The target was the co-chaperone YbbN from Micrococcales.

Target sequence: MEELLKVAAANGVTGSIGDAPAEGEDAEPAPLPPLHQAAVDAIEAGDYAGAIAAYKQALLEQPADADAKAGLAQVELMARLDKLSAAEAESLRDLAAKEPDNVQAQLTVADLDVSGGHIDDAFKRIITFIGRNFGPERETARVRLLELFEVVGTQDERVAKARQGLARVLF

Starting nanobody, numbered sequentially along the chain: QVQLVESGGGLVQAGGSLRLSCAASGFDLDDTQAAWYRQAPGKEREWVAAIRQKGSTTKYADSVKGRFTISRDNAKNTVYLQMNSLKPEDTAVYYCYVFDDDAYWGQGTQVTVSA

In silico complex, binder last:
Amino acid sequence: MEELLKVAAANGVTGSIGDAPAEGEDAEPAPLPPLHQAAVDAIEAGDYAGAIAAYKQALLEQPADADAKAGLAQVELMARLDKLSAAEAESLRDLAAKEPDNVQAQLTVADLDVSGGHIDDAFKRIITFIGRNFGPERETARVRLLELFEVVGTQDERVAKARQGLARVLF
Amino acid sequence: QVQLVESGGGLVQAGGSLRLSCAASGFDLDDTQAAWYRQAPGKEREWVAAIRQKGSTTKYADSVKGRFTISRDNAKNTVYLQMNSLKPEDTAVYYCYVFDDDAYWGQGTQVTVSA
């Protein structure tokens, strides 16, 4: 849980506060757009559904809103993991080890790995699933991988490496 | 290093048969997953058939189920695609695919089915 909050904070989910002004400069931090502020407020209140709705509305209004896209992916990850106890998480890790073709187990363990800072492990897990599986579950895994790229940050070197790995399993 | 070489493509009349081969080198095939993909002119590459490690499980796209059979011969380090009851819509470049920690693709072999 705390690692997920660190990932969300690192990607600006809690970033409603502007940078401290440089010494001797007159700086005014820009306010967040209203829908982004609504999403941040909802996250602080523990209302993940409200935050998701706010980011989705922002993307409807501005489809190229990169911050809303990243924010949405981060909140959706938080919402998925909020439903799991520590015992359930351990059971899903065991299930994923025993059932390499169980897409839900693999994706949930990848979510846990991202939240715990084990980014390369999460990406390799999903790419391996895609490389071994053919059918509708393959698309489910590809979509989740792209969402996790948004969580980690599309500029991250690990994302760039994983995109190359994804391309090889797709062509 | 891993190499995949497809062969067995060609021109065939509708209703005919072809057997594609994918000869692998640089790894032990029975420890890998293998598949065939195809790409028709102007279309995206699509999955056709797959065979799991050690040949225990096969899967097929609905469009080829019952007509195509994927198999492997570990002694020859080769994957096969037996294609029966061929239709003009089966015309494509056929690609061998192998996954064993990374994905590898062959260069492709052309299959053309005339009406």
């Amino acid at each position: 849980m705390e690692e997920l909050l660190k990932v969300a904070a690192a990607n600006g989910v809690t970033g409603s506060i502007g940078d401290a002004p440089a010494e001797g400069e007159d700086a005014e931090p820009a306010p967040l757009p209203p829908l982004h502020q609504a999403a941040v407020d909802a996250i602080e209140a523990g209302d993940y559904a409200g935050a998701i709705a706010a980011y989705k509305q922002a993307l409807l209004e501005q489809p190229a809103d990169a911050d809303a896209k990243a924010g949405l992916a981060q909140v959706e990850l938080m919402a998925r993991l909020d439903k799991l106890s520590a015992a359930e998480a351990e059971s899903l890790r065991d299930l994923a080890a025993k059932e390499p073709d169980n897409v839900q187990a693999q994706l949930t363990v990848a979510d846990l790995d991202v939240s715990g800072g084990h980014i390369d492990d999460a990406f390799k897990r999903i790419i391996t699933f895609i490389g071994r599986n053919f059918g509708p579950e393959r698309e489910t895994a590809r979509v989740r991988l792209l969402e996790l790229f948004e969580v980690v940050g599309t500029q991250d070197e690990r994302v760039a490496k994983a995109r190359q790995g994804l391309a090889r399993v797709l062509f | 290093q891993v190499q995949l070489v497809e062969s067995g493509g060609g021109l065939v009349q509708a209703g005919g048969s072809l057997r594609l081969s994918c000869a692998a080198s640089g790894f032990d095939l029975d420890d890998t997953q293998a598949a065939w993909y195809r790409q028709a002119p102007g279309k995206e590459r699509e999955w056709v058939a797959a065979i799991r490690q050690k040949g225990s499980t096969t899967k097929y796209a609905d469009s080829v189920k019952g007509r195509f059979t994927i198999s492997r011969d570990n002694a020859k380090n080769t994957v096969y695609l037996q294609m029966n009851s061929l239709k003009p819509e089966d015309t494509a470049v056929y690609y061998c695919y192998v996954f064993d920690d990374d994905a590898y693709w062959g260069q492709g072999t052309q299959v053309t089915v005339s009406a």

All structures and effects on binding described here were computed predictions, not measurements.

## Round 1

The first variant combined R52D, K59N, Y97L and F99V. Binder Arg52 had formed a salt bridge with target Asp101, and Lys59 had grazed target Phe134. In CDR3, Tyr97 had hydrogen-bonded to the target's Gly131 backbone and leaned on Phe134, while Phe99 covered target Thr128, Gly131, Arg132 and Val169.

The set was expected to reduce affinity, so the starting design stayed. The variant could not be placed reliably. Shrinking two aromatics and facing an aspartate with another acid were both plausible costs.

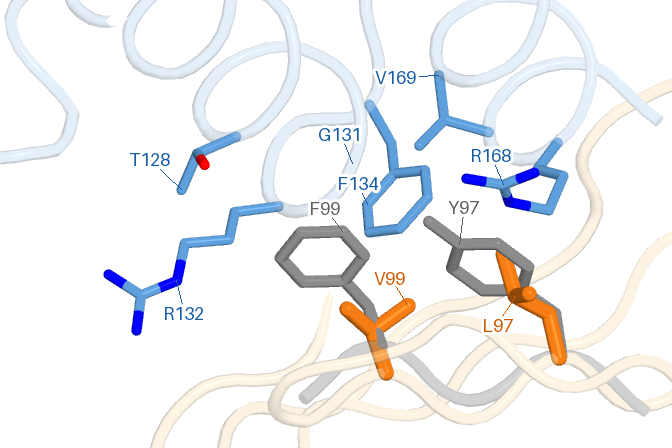
F99V and Y97L laid onto the earlier pose near target Gly131, Arg132 and Phe134, with old side chains gray, new ones orange and target residues blue. Throughout, dashed lines are the polar contacts of just the one model drawn; the discussion ignores those that don't recur across predictions.

## Round 2

Next came A34M and F99Y. Binder Ala34 had made no lasting contact, whereas Phe99 had lain across target Thr128, Gly131, Arg132 and Val169.

The pair was expected to enhance affinity and became the best design so far. Tyr99 kept the ring's contacts and added a hydrogen bond to target Thr128; Met34 found no steady partner. The added hydroxyl was the likelier cause, although an indirect effect of the methionine could not be excluded.

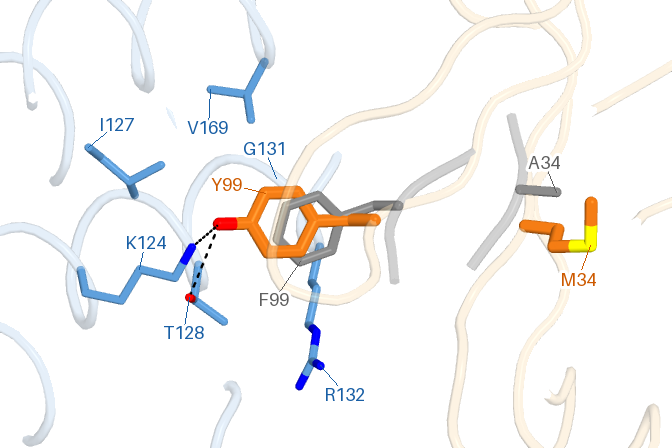
F99Y and A34M, with target Thr128, Gly131, Arg132 and Val169.

## Round 3

R52G, Y99Q, D102E and A103V went in together. Binder Arg52 had only brushed target Asp101 and Arg132, and Tyr99 had covered the patch around target Thr128. Binder Asp102 had paired with target Arg168, and Ala103 had rested against target Arg168 and Val169.

A large reduction in affinity was expected, and none was kept. No dependable binding geometry emerged. Losing the broad ring at 99 was a reasonable suspect, but the four effects could not be separated.

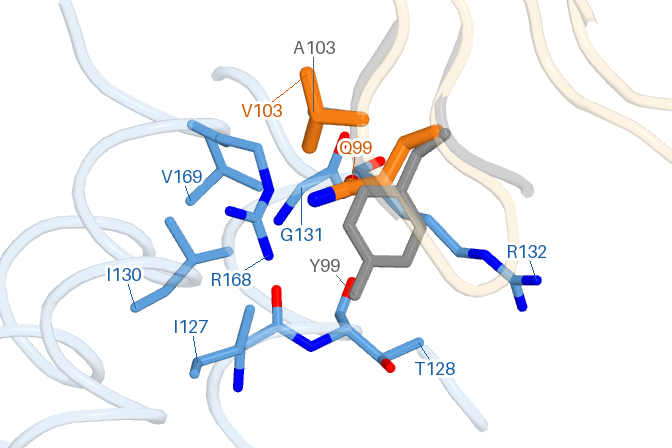
Y99Q and A103V on the earlier pose, near target Thr128, Arg168 and Val169.

## Round 4

Y99P and D102Y replaced the binder's ring over target Gly131 and Arg132 and its acidic partner for target Arg168.

Predicted affinity fell sharply, leaving the round 2 design in place. The complex was too uncertain to read. Proline offers neither an aromatic face nor a backbone NH, and tyrosine cannot supply a salt bridge, so either mutation could have hurt.

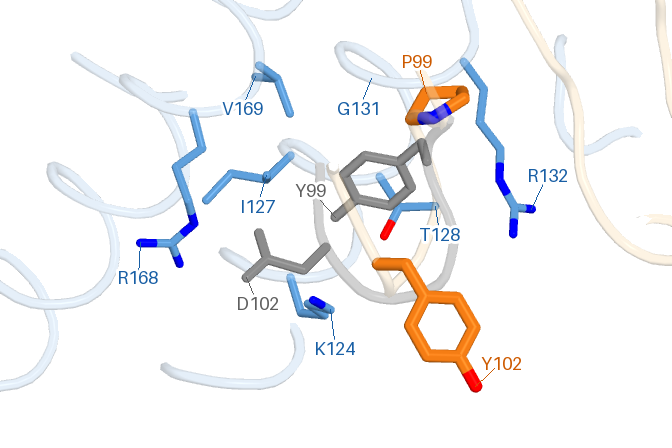
Y99P and D102Y on the earlier pose, near target Gly131, Arg132 and Arg168.

## Round 5

This round tried D30S, Q33N and D102E. Binder Asp30 had lacked a stable contact, Gln33 had hydrogen-bonded to the target's Arg132 backbone and touched Phe134, and Asp102 had paired with target Arg168.

Together they were expected to reduce affinity and were dropped. With no trustworthy pose, the contacts gave no explanation. A longer acid at 102 might have met the arginine less comfortably.

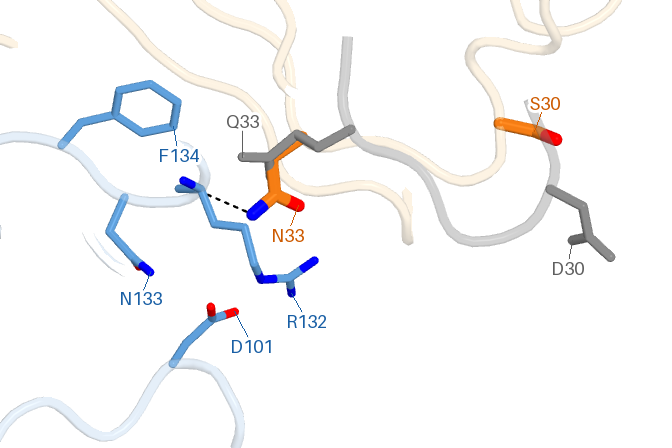
Q33N and D30S, with target Asp101, Arg132 and Phe134.

## Round 6

The mutations were R52S, Y97L, Y99K and A103I. Binder Arg52 had been marginal to the interface, but Tyr97 and Tyr99 had hydrogen-bonded to the target's Gly131 backbone and Thr128, respectively. Binder Ala103 had met target Arg168 and Val169.

This combination was expected to reduce affinity greatly and was discarded. It settled into no clear orientation. Removing both rings probably stripped away central packing, and Lys99 would have brought positive charge near target Arg132.

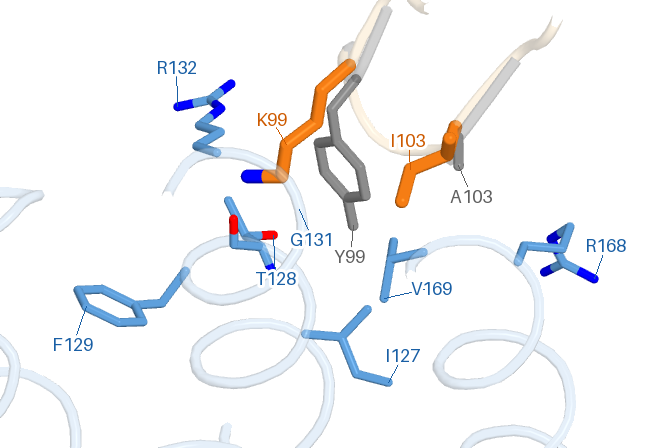
Y99K and A103I on the earlier pose, near target Thr128, Arg132 and Val169.

## Round 7

D31T, Q33N, R52K and D100V spanned all three binder loops. Neither Asp31 nor Asp100 had held a steady contact. Gln33 had engaged the target's Arg132 backbone and Phe134, and Arg52 had skimmed target Asp101 and Arg132.

Enhanced affinity was expected, and all four were carried forward. Asn33 retained the backbone bond and added a hydrogen bond to target Asp101, with which Lys52 formed a salt bridge. Target Arg132 gained hydrogen bonds from binder Thr32 and the backbones of Tyr99 and Val100, while binder Tyr97 settled against target Gly131.

This network apparently outweighed the loss of the Tyr99 bond to target Thr128 and of packing by binder Arg45 and Ala103. Q33N had also been in the rejected round 5 set, a reminder that a group's outcome cannot be assigned to each member.

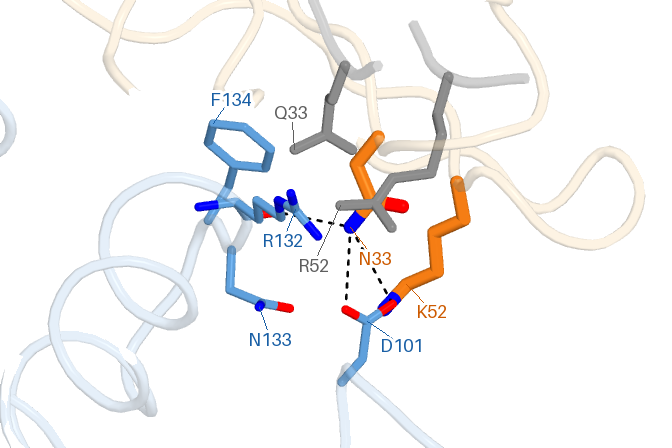
Q33N and R52K, with target Asp101, Arg132 and Phe134.

## Round 8

T32L, Q53A and A103V followed. Binder Thr32 had hydrogen-bonded to target Arg132. Gln53 had just reached target Pro100, and Ala103 had sat loosely beside target Arg168 and Val169.

The trio was expected to enhance affinity, making it the best design so far. Leu32 lay against target Arg132, Val103 fitted against target Arg168 and Val169, and Ala53 had no regular partner. Better nonpolar packing, perhaps along the arginines' aliphatic stems, probably repaid the lost hydrogen bond. Round 3 had included A103V too, but alongside removal of Tyr99.

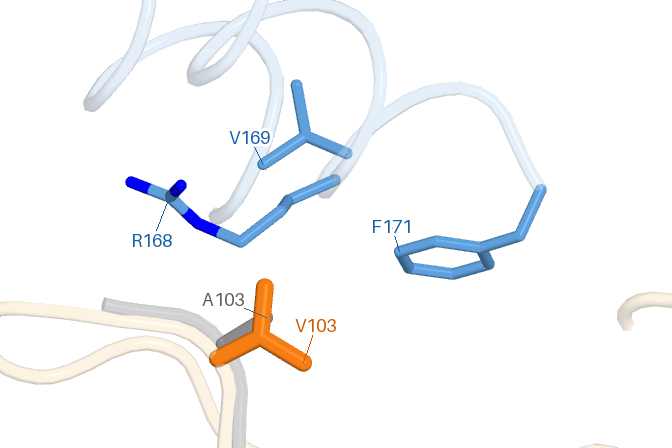
A103V, with target Arg168, Val169 and Phe171.

## Round 9

Y97V, Y99E and D101W all fell in CDR3. Tyr97 had contacted target Gly131, Phe134 and Phe171. Tyr99, still over its patch, had now been hydrogen-bonded to target Lys124, as had the backbone of the binder's own Asp101.

Affinity was expected to drop steeply, so the round 8 design stood. No credible pose was obtained. Even near the target's basic residues, a glutamate seemed unable to make up for two missing tyrosines; the tryptophan's part was unclear.

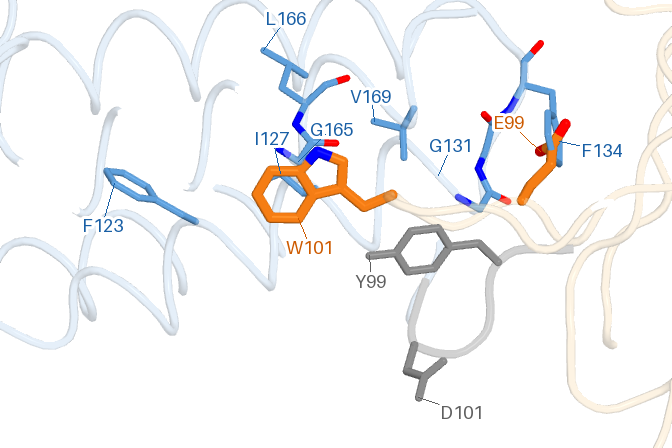
Y99E and D101W on the earlier pose, near target Ile127, Arg132 and Val169.

## Round 10

Y99Q was paired with D102G. Binder Tyr99 had spanned target Thr128, Gly131, Arg132 and Val169, and Asp102 had supplied the salt bridge to target Arg168.

The pair was rejected, with a large expected reduction in affinity. Its placement was unresolved. Glutamine presumably could not reproduce the ring's packing, while glycine removed a charge and may have loosened the loop.

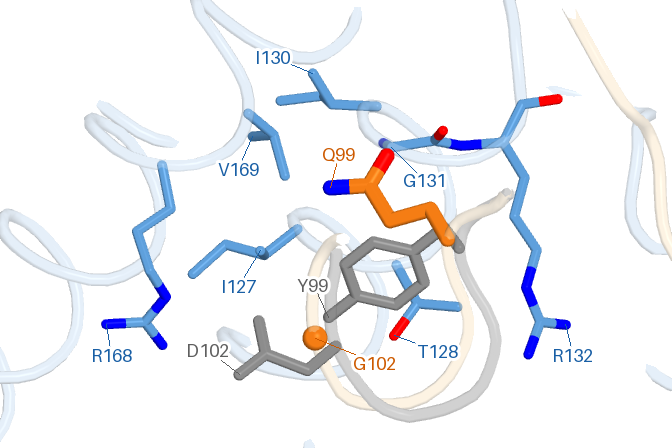
Y99Q and D102G on the earlier pose, near target Thr128, Arg132 and Arg168.

## Round 11

Here the mutations were L32S and Y97M. Binder Leu32 had leaned on target Arg132. Tyr97 had hydrogen-bonded to the target's Gly131 backbone while nestling against Gly131, Phe134 and Phe171.

They were expected to reduce affinity substantially and were not retained. Ser32 lost steady contact, and Met97 reached only target Phe134. The backbone bonds from binder Tyr99 and Val100 to target Arg132 also disappeared, suggesting that one or both original side chains had held the neighbouring interface in register.

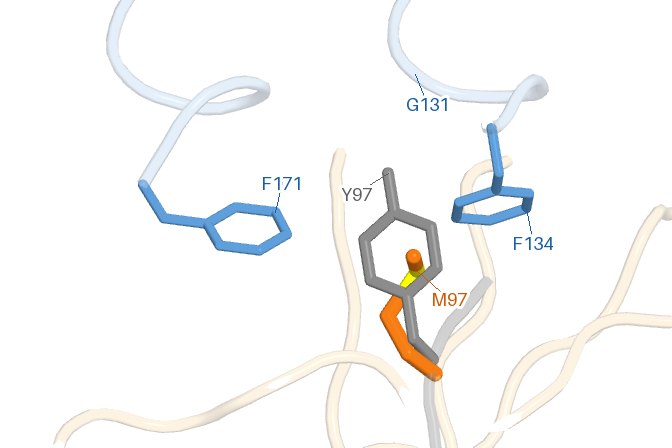
Y97M, with target Gly131, Phe134 and Phe171.

## Round 12

This variant carried L32Q, K52R, K54V and V103A. Binder Leu32 had rested on target Arg132, and Val103 on target Arg168 and Val169. Lys52 had by now only grazed target Asp101, and Lys54 had no consistent partner.

Lower affinity was expected, and the round 8 design remained. Arg52 nevertheless formed salt bridges with target Asp101 and Glu137 and a hydrogen bond to Asn133, and binder Lys59 bonded to the target's Phe134 backbone. Gln32 and Ala103 made only glancing contact. The extra polar interactions apparently did not repay the lost packing.

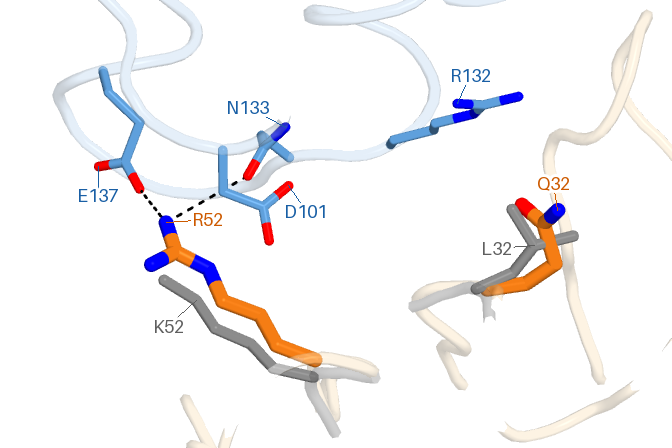
K52R and L32Q, with target Asp101, Arg132, Asn133 and Glu137.

## Round 13

L32Y, A50V and Y99W each enlarged a binder side chain. Leu32 had touched target Arg132, Ala50 had abutted target Phe134, and Tyr99 had covered the Gly131 patch on the target while bonding to its Lys124.

The prediction was for much lower affinity, and the variant was set aside. No well-defined complex resulted. Crowding was a plausible cause, since these positions were already in contact with the target.

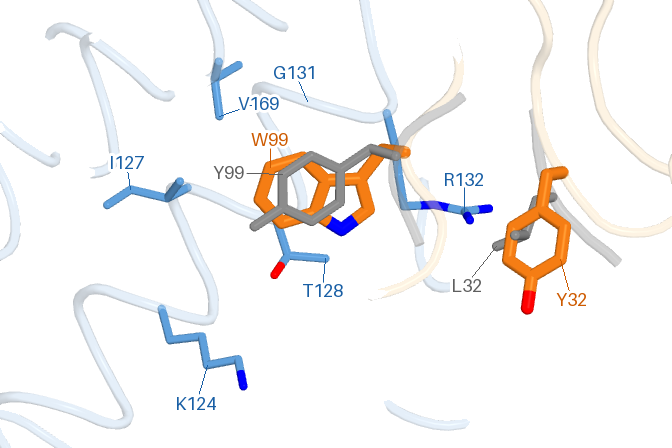
Y99W and L32Y, with target Lys124, Thr128, Arg132 and Val169.

## Round 14

M34N, K52A, K54P and Y97K were tested together. Binder Met34 and Lys52 had lightly touched target Phe134 and Asp101, respectively, and Lys54 had no settled contact. Tyr97 had sat among target Gly131, Phe134 and Phe171.

These were expected to reduce affinity severely and went no further. The binding mode was uncertain. A charge beside two phenylalanines was probably costly, and Asn34 or Pro54 may have disturbed the binder's loops.

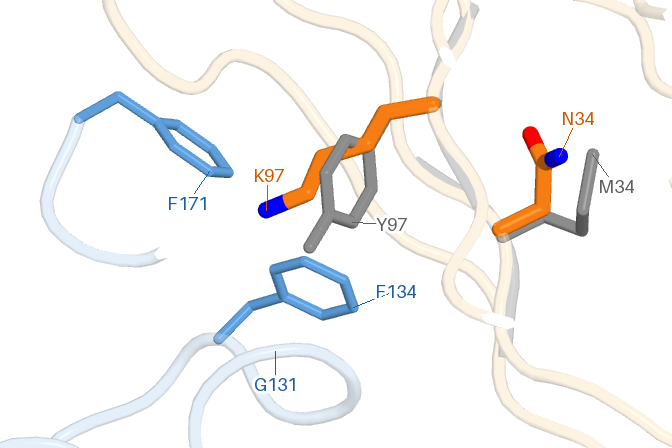
Y97K and M34N on the earlier pose, near target Gly131, Phe134 and Phe171.

## Round 15

The next set was N33K, Y97V and Y99M. Binder Asn33 had linked the target's Asp101 and Arg132 backbone, while both tyrosines had pressed against target Gly131 and its surroundings.

A large loss of predicted affinity left the best design so far unchanged. New contacts could not be assigned reliably. Valine and methionine were nonpolar but lacked the flat faces and hydroxyls that probably mattered, and lysine may have been too long for position 33.

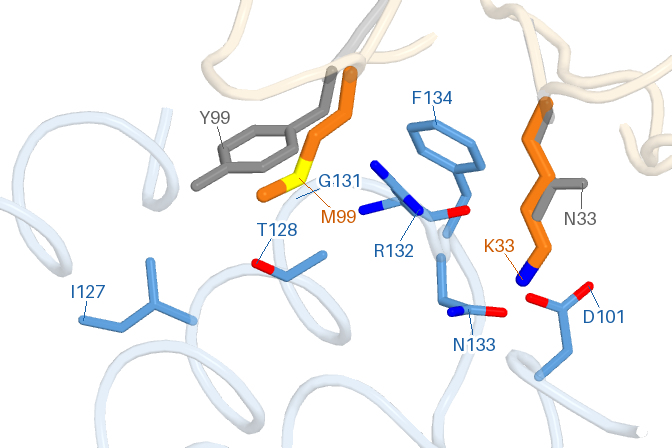
Y99M and N33K on the earlier pose, near target Asp101, Gly131 and Arg132.

## Round 16

L32G, N33L, Y99H and D101F altered CDR1 and CDR3. Binder Leu32, Asn33 and Tyr99 had all engaged target Arg132, and the backbone of binder Asp101 had bonded to target Lys124.

The variant was expected to have far lower affinity and was not adopted. It had no convincing docked arrangement. Dismantling the network around target Arg132 from several sides was a likely reason.

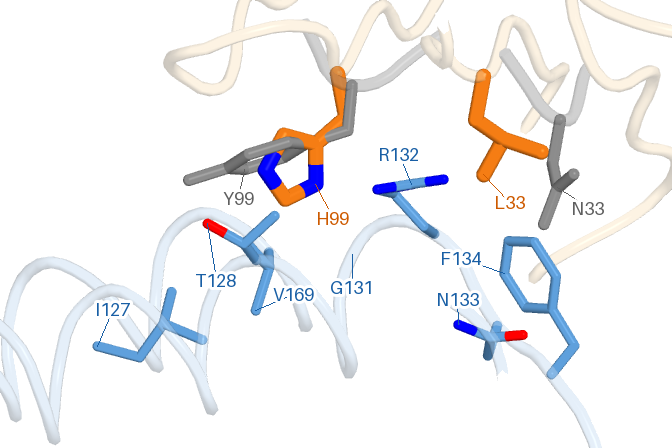
Y99H and N33L, with target Thr128, Gly131, Arg132 and Phe134.

## Round 17

A50M and Y97W changed two binder residues that had bordered target Phe134. Tyr97 had also touched target Phe171 and hydrogen-bonded to the Gly131 backbone.

Expected affinity was greatly reduced, and neither was kept. Although the pose was indeterminate, the larger side chains may have overfilled the space for target Phe134, and tryptophan lacked the tyrosine's hydroxyl.

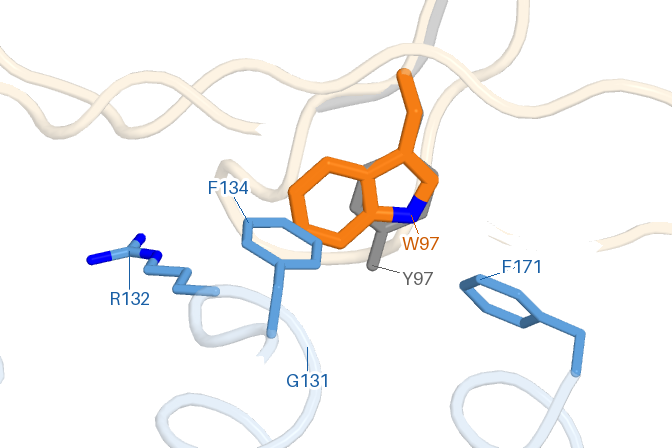
Y97W on the earlier pose, near target Gly131, Phe134 and Phe171.

## Round 18

L32W and K59R replaced the binder's leucine against target Arg132 and its lysine paired with target Glu137.

The two were expected to reduce affinity and were left out. Trp32 still lay on target Arg132, but Arg59 rested against target Gly135 without the salt bridge. Losing that charge pair was the most visible explanation, though the tryptophan's bulk might have contributed.

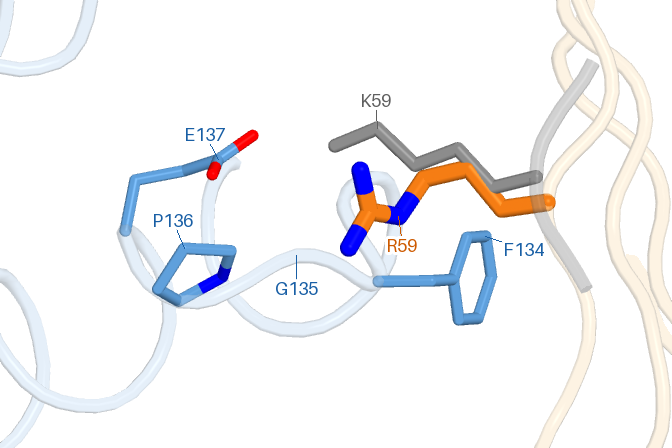
K59R, with target Phe134, Gly135, Pro136 and Glu137.

## The final design and the target's preferences

The round 8 design was the best overall, with predicted affinity far above the start and a confidently modelled interface. It carried D31T, T32L, Q33N, A34M, R52K, Q53A, F99Y, D100V and A103V.

Final sequence: QVQLVESGGGLVQAGGSLRLSCAASGFDLDTLNMAWYRQAPGKEREWVAAIKAKGSTTKYADSVKGRFTISRDNAKNTVYLQMNSLKPEDTAVYYCYVYVDDVYWGQGTQVTVSA

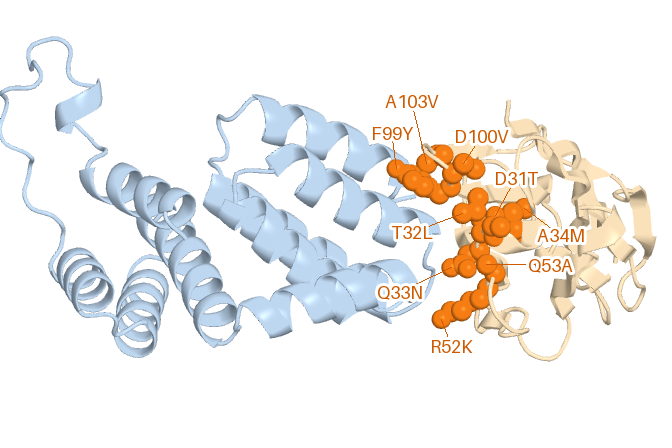
The final complex, with the target pale blue, the binder pale orange and side chains that differ from the start as orange spheres.

The predictions favored tyrosines at binder positions 97 and 99, combining ring packing around target Gly131 with hydrogen bonds. Binder Ala35, Tyr37, Trp47 and Ala50 surrounded target Phe134, while Tyr37 and Trp105 met target Phe171; of these, only position 50 was varied.

Around that core, they favored medium-sized aliphatic residues, with binder Leu32 against target Arg132 and Val103 against target Arg168 and Val169. The preferred polar partners were binder Asn33 for target Asp101 and the Arg132 backbone, Lys59 for target Glu137, and Asp102 for target Arg168. The binder's backbone at 99 to 101 bonded to target Arg132 and Lys124.

The predictions argued against replacing either central tyrosine, even with another aromatic, enlarging position 50, giving up the salt bridges at 59 and 102, or trading the packing at 32 and 103 for polar contacts elsewhere. Because every mutation came with others, these preferences remained inferences, best supported at positions 97 and 99.